Engineer: The binder covers a strand and nearby loops and helix of ribosomal protein eL31 from a Candidatus Lokiarchaeota archaeon. It is a nanobody, numbered sequentially along the chain.

Target: MDERIYTVPLRKVYWTGSKRKRANRAVKEVKQFVDRHMKPDFLLIEQEVNQKIWSRGIEKPPRKLRIRATKNAENLVRVYLAEG

Starting binder: QVQLQESGGGLVQAGGSLRLSCAASGSISNYGLLGWYRQAPGKEREFVAGIINGRYPLYADSVKGRFTISRDNAKNTVYLQMNSLKPEDTAVYYCAVARKGKRVFIDGPGGPGLYWGQGTQVTVSS

Structure prediction before any mutation:
């Protein structure tokens, strides 16, 4: 089991594109970030992460997000909120 | 192109059990994900259970301890045993597969690279 803590910058979802899709783009950015850094075969974003991104509505995702990502022997990466 | 057909859905009282089956038109041994998703009225499709690489079972928190995923490679069939059913388990249940060697996003409504069955209705009355 490999475990990493990341701070994912999400400010760029505010720079271009419709504000009506910011939370969607933020979720996509988290997925792309983990894909680049951990190269999973299988990626599971746990619901707590999605809930945090949407917690202030579709137009106001966090500017950054601290996550804990685990990788198992099957190359399954699971993504949780990090404490702190 | 694999074809998937779900069966075993129906109406059951809360606390009851159902066993869903998913018959595949070809071998299931070559898939990186064998899984079940569900969609309740007015909600997005969500992940329920899966088998990663034919050996690692994975469950959504909401069904853990109540549902069991299994498979029979000789019959090209995936099963979902659903025990202690609750009204909130009411949904259309979909079988899903993804080939080995393709990156798979499992969360939420699923992602690209998944092939879907037609669905079977499960209704749990109180």

Analyst: The target offers hydrophobic F42, L43, L44, I45 and L76, bordered by charged K31, D35 and E74. The binder's CDR3 pairs backbone to backbone with D41 and L43, while CDR2 lies over F42, E74 and L76. Every structure, gain and loss here is computed, not measured.

Engineer: How would binding shift with G32H, R55Q, Y56F and I106M?

Analyst: It would likely weaken. H32 leans on target F42, but Q55 loses the E74 salt bridge, F56 leaves L76, and M106 trades L44 for F42. Any of these could contribute.

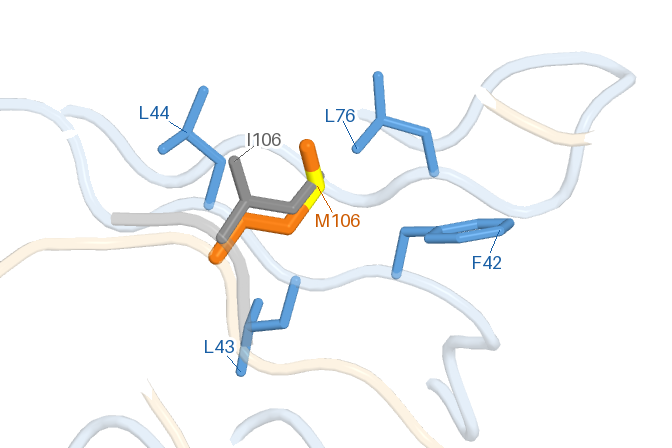
I106M by target F42, L43 and L44, with the old side chain gray, the new orange and the target blue. These views use one predicted model apiece and draw its polar contacts as dashes; the text goes by what most predictions agree on, which may be fewer bonds.

Engineer: Would you expect L58V to destabilise the complex?

Analyst: No, stability likely stays about the same, and the incumbent stands. The shorter valine keeps target L76 but gives up L44 and R78. New contacts may compensate, from binder Y56 to N72 and Y59 to R78.

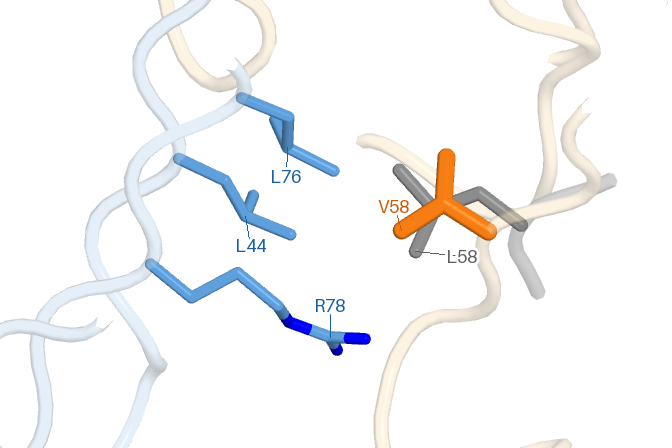
L58V near target L44, L76 and R78.

Engineer: Does R55N, R103K, V104Y and D107W together bind better or worse?

Analyst: Worse, by prediction. K103 and Y104 preserve their predecessors' contacts, but N55 drops the salt bridge to target E74, and W107 abandons K31 and I45 for N50. The lost charge pairs are plausible causes.

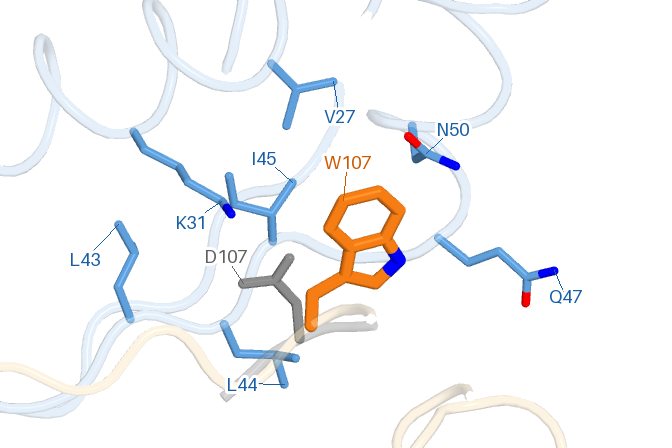
D107W near target K31, I45 and N50.

Engineer: True or false: N53S with R55G would cost binding.

Analyst: True, a loss is predicted. S53 only grazes target F42 and E74, without asparagine's hydrogen bond, and G55 has no side chain to pair with E74.

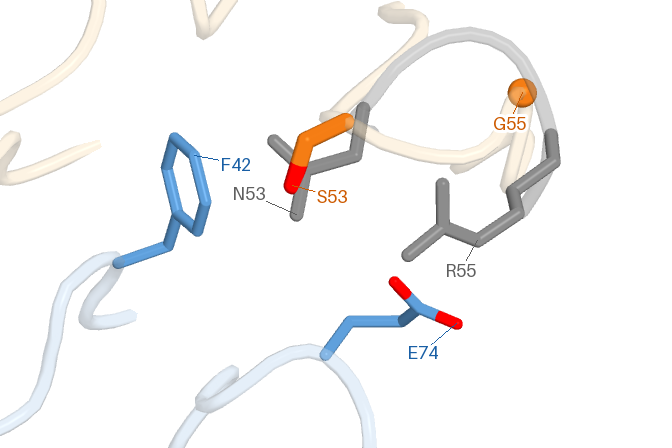
N53S and R55G by target F42 and E74.

Engineer: How would binding shift with D107I?

Analyst: It would likely weaken. Isoleucine rests against target K31 and I45 but cannot form aspartate's salt bridge, which suggests K31 wants an acidic partner.

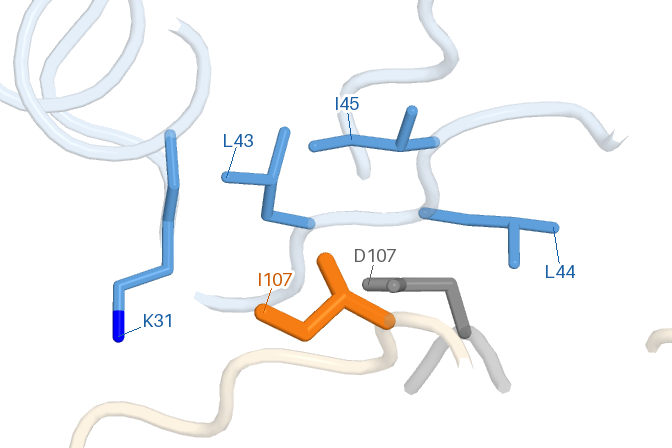
D107I beside target K31 and I45.

Engineer: Would N53V destabilise the complex?

Analyst: Yes, it likely would. Valine touches target F42 and E74 but cannot hydrogen-bond to the glutamate, and binder I52 and R55 lose E74 too. The asparagine may hold this polar cluster together.

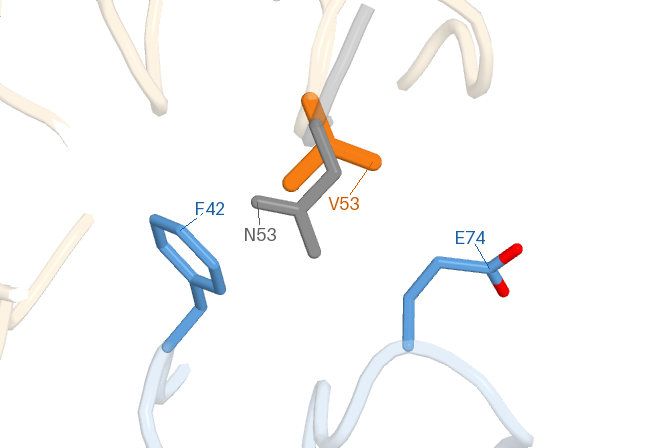
N53V against target F42 and E74.

Engineer: Should I expect better or worse binding from L33I, V104T, I106L and D107E?

Analyst: Worse is the prediction. I33 settles against target F42, T104 and L106 keep the backbone pairing, and E107 still bridges to K31. The contacts don't explain the drop.

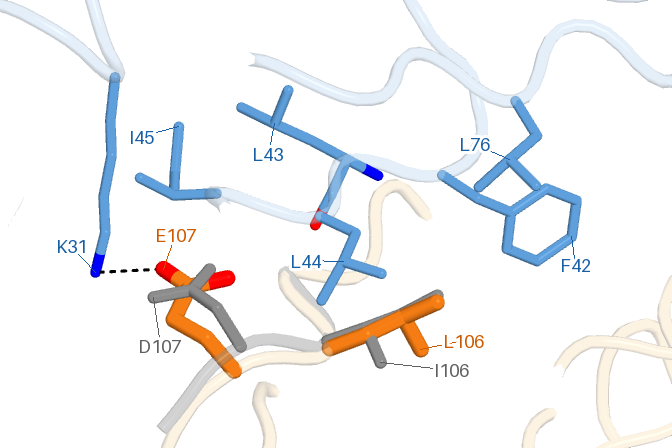
D107E and I106L near target K31, L43, L44 and I45.

Engineer: True or false: G110D with G113A would cost binding.

Analyst: False, predicted binding is about the same, so the incumbent stays. Neither CDR3 position engages the target consistently, before or after.

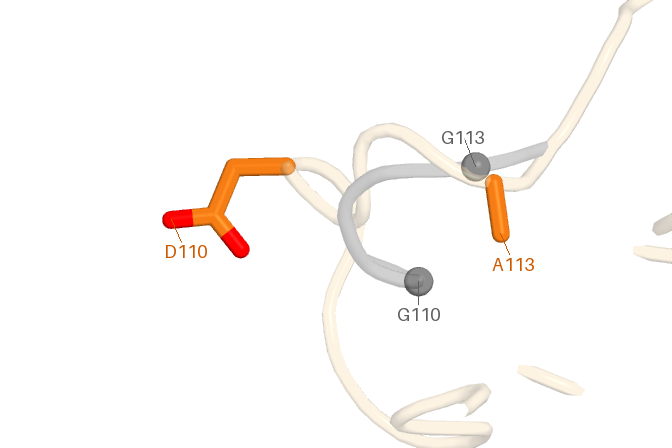
G110D and G113A, with the old binder laid onto the new pose and no target residue close enough to draw.

Engineer: How would binding respond to I52L and G108D?

Analyst: It would probably strengthen, making this the incumbent. L52 keeps target F42 and exchanges E74 for L76, a more natural neighbour for a hydrocarbon, though binder Y56 leaves L76. D108 brings negative charge just within reach of K31, which binder F105 now touches. Either mutation could be responsible.

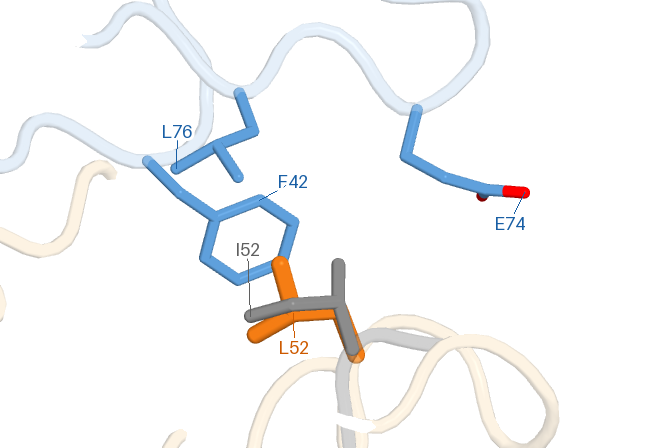
I52L among target F42, E74 and L76.

Engineer: Would L58H with V104N destabilise the complex?

Analyst: Yes, likely severely. L58 lay against target L44 and L76, and V104 against F42 while pairing with the strand. Polar replacements may suit those surfaces poorly, but the variant's placement is too uncertain to read contacts from.

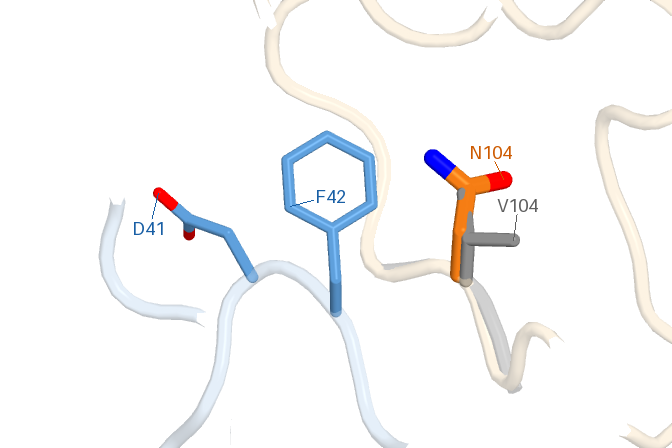
V104N near target D41 and F42.

Engineer: Is a variant with G32S, R103L, F105N and D107S a better or worse binder?

Analyst: Better, as modelled, and it becomes the incumbent. S32 meets target F42 more fully. L103 gives up the D35 salt bridge but spreads across D35, P40, D41 and F42. N105 keeps K31 and loses L43. S107 hydrogen-bonds to the I45 backbone, and the K31 salt bridge now comes from binder D108. Broader packing may help, though no mutation is isolated.

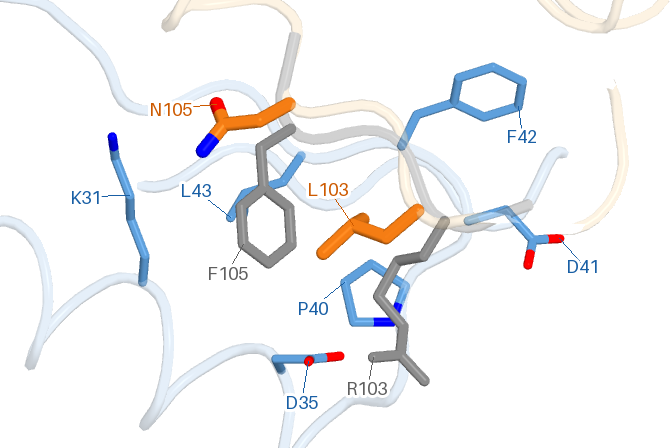
R103L and F105N by target K31, D35, P40, F42 and L43.

Engineer: True or false: L33I alone would cost binding.

Analyst: True, the predicted loss is large. Both residues only brush target F42, so the contacts don't account for it. Leucine may support the binder's own loops.

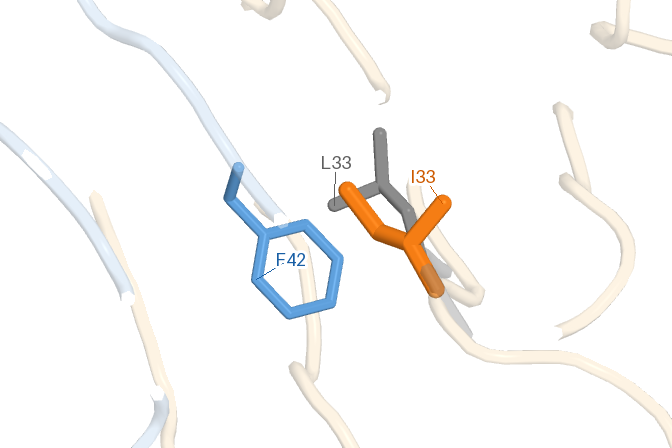
L33I near target F42.

Engineer: How would binding shift with V104R?

Analyst: It would likely weaken sharply. Arginine retains the backbone pairing and the contact with target F42, but binder N105 and D108 both lose K31. Its bulk or charge may disturb CDR3 further along.

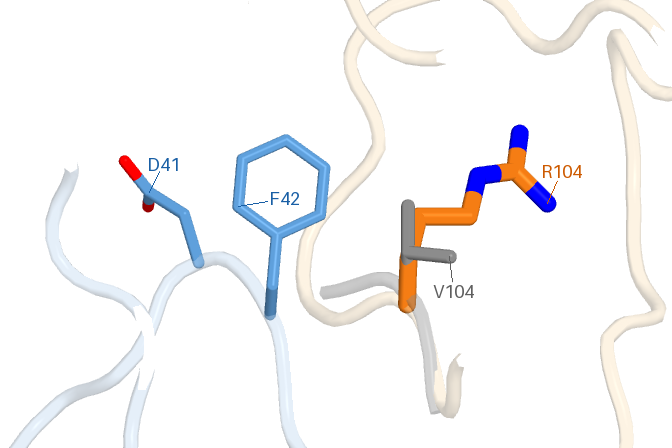
V104R beside target D41 and F42.

Engineer: Would S107I destabilise the complex?

Analyst: No, it is likely stabilised, and this becomes the incumbent. Serine's hydrogen bond to target I45 gives way to hydrophobic contact with L44. Isoleucine here was unfavourable when it removed the salt bridge to K31. With D108 supplying that, position 107 seems free to be nonpolar.

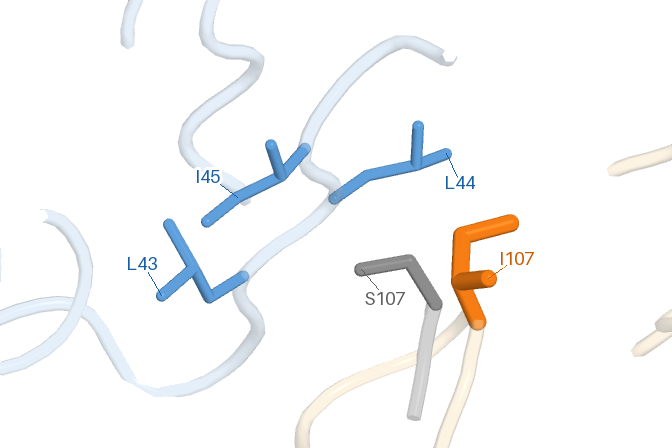
S107I along target L43, L44 and I45.

Engineer: Does L33N bind better or worse than the incumbent?

Analyst: Far worse, by prediction. Contact with target F42 is marginal either way and explains little. Since isoleucine also fared badly, leucine's particular shape may matter.

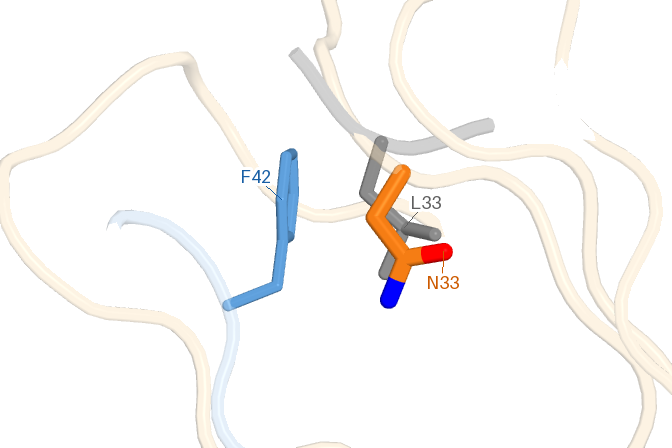
L33N near target F42.

Engineer: True or false: S32Y with L52S would cost binding.

Analyst: True, a large loss is predicted, and no reliable bound arrangement emerges. Tyrosine might crowd target F42, where S32 sat, and serine would remove leucine's cover over F42 and L76. The two effects can't be separated.

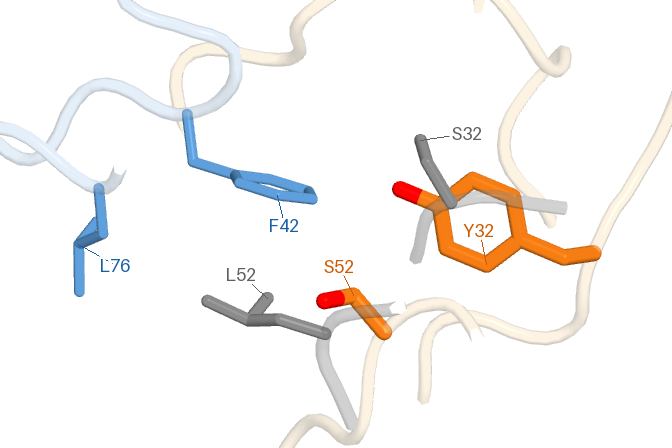
L52S and S32Y by target F42 and L76, with the variant laid onto the earlier design's pose.

Engineer: Which design is best overall?

Analyst: The one carrying G32S, I52L, R103L, F105N, D107I and G108D. It is predicted to bind far better than the start, with a confidently modelled interface.

Final binder: QVQLQESGGGLVQAGGSLRLSCAASGSISNYSLLGWYRQAPGKEREFVAGILNGRYPLYADSVKGRFTISRDNAKNTVYLQMNSLKPEDTAVYYCAVARKGKLVNIIDPGGPGLYWGQGTQVTVSS

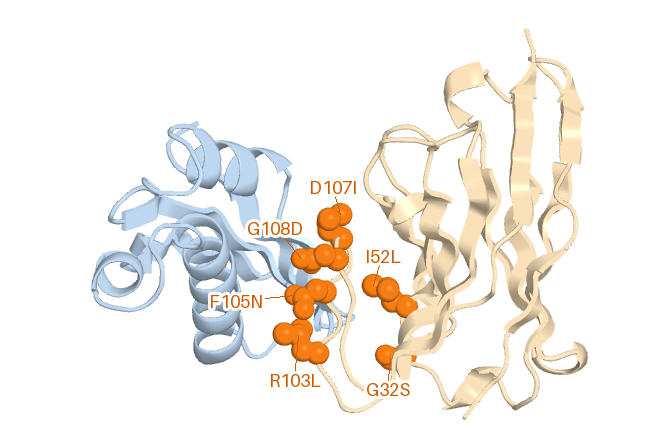
The final complex, target pale blue and binder pale orange, with side chains that differ from the start as orange spheres.

Engineer: What does this target want from a binder?

Analyst: The predictions favor backbone pairing with target D41 and L43 through binder V104 and I106, surrounded by aliphatic side chains. Binder L52, L58, L103, I106 and I107 cover the patch formed by F42, L44 and L76, with small S32 beside F42. At the rim, target E74 wants a hydrogen-bond donor at 53 and a positive charge at 55, as N53 and R55 provide. Target K31 wants an acid, which D108 can supply, whereas the D35 salt bridge appears dispensable.

They argue against replacing binder L33, putting arginine at 104, or leaving E74 or K31 without a partner. Polar residues at 52 and 58 also look risky, though they appear only alongside other mutations.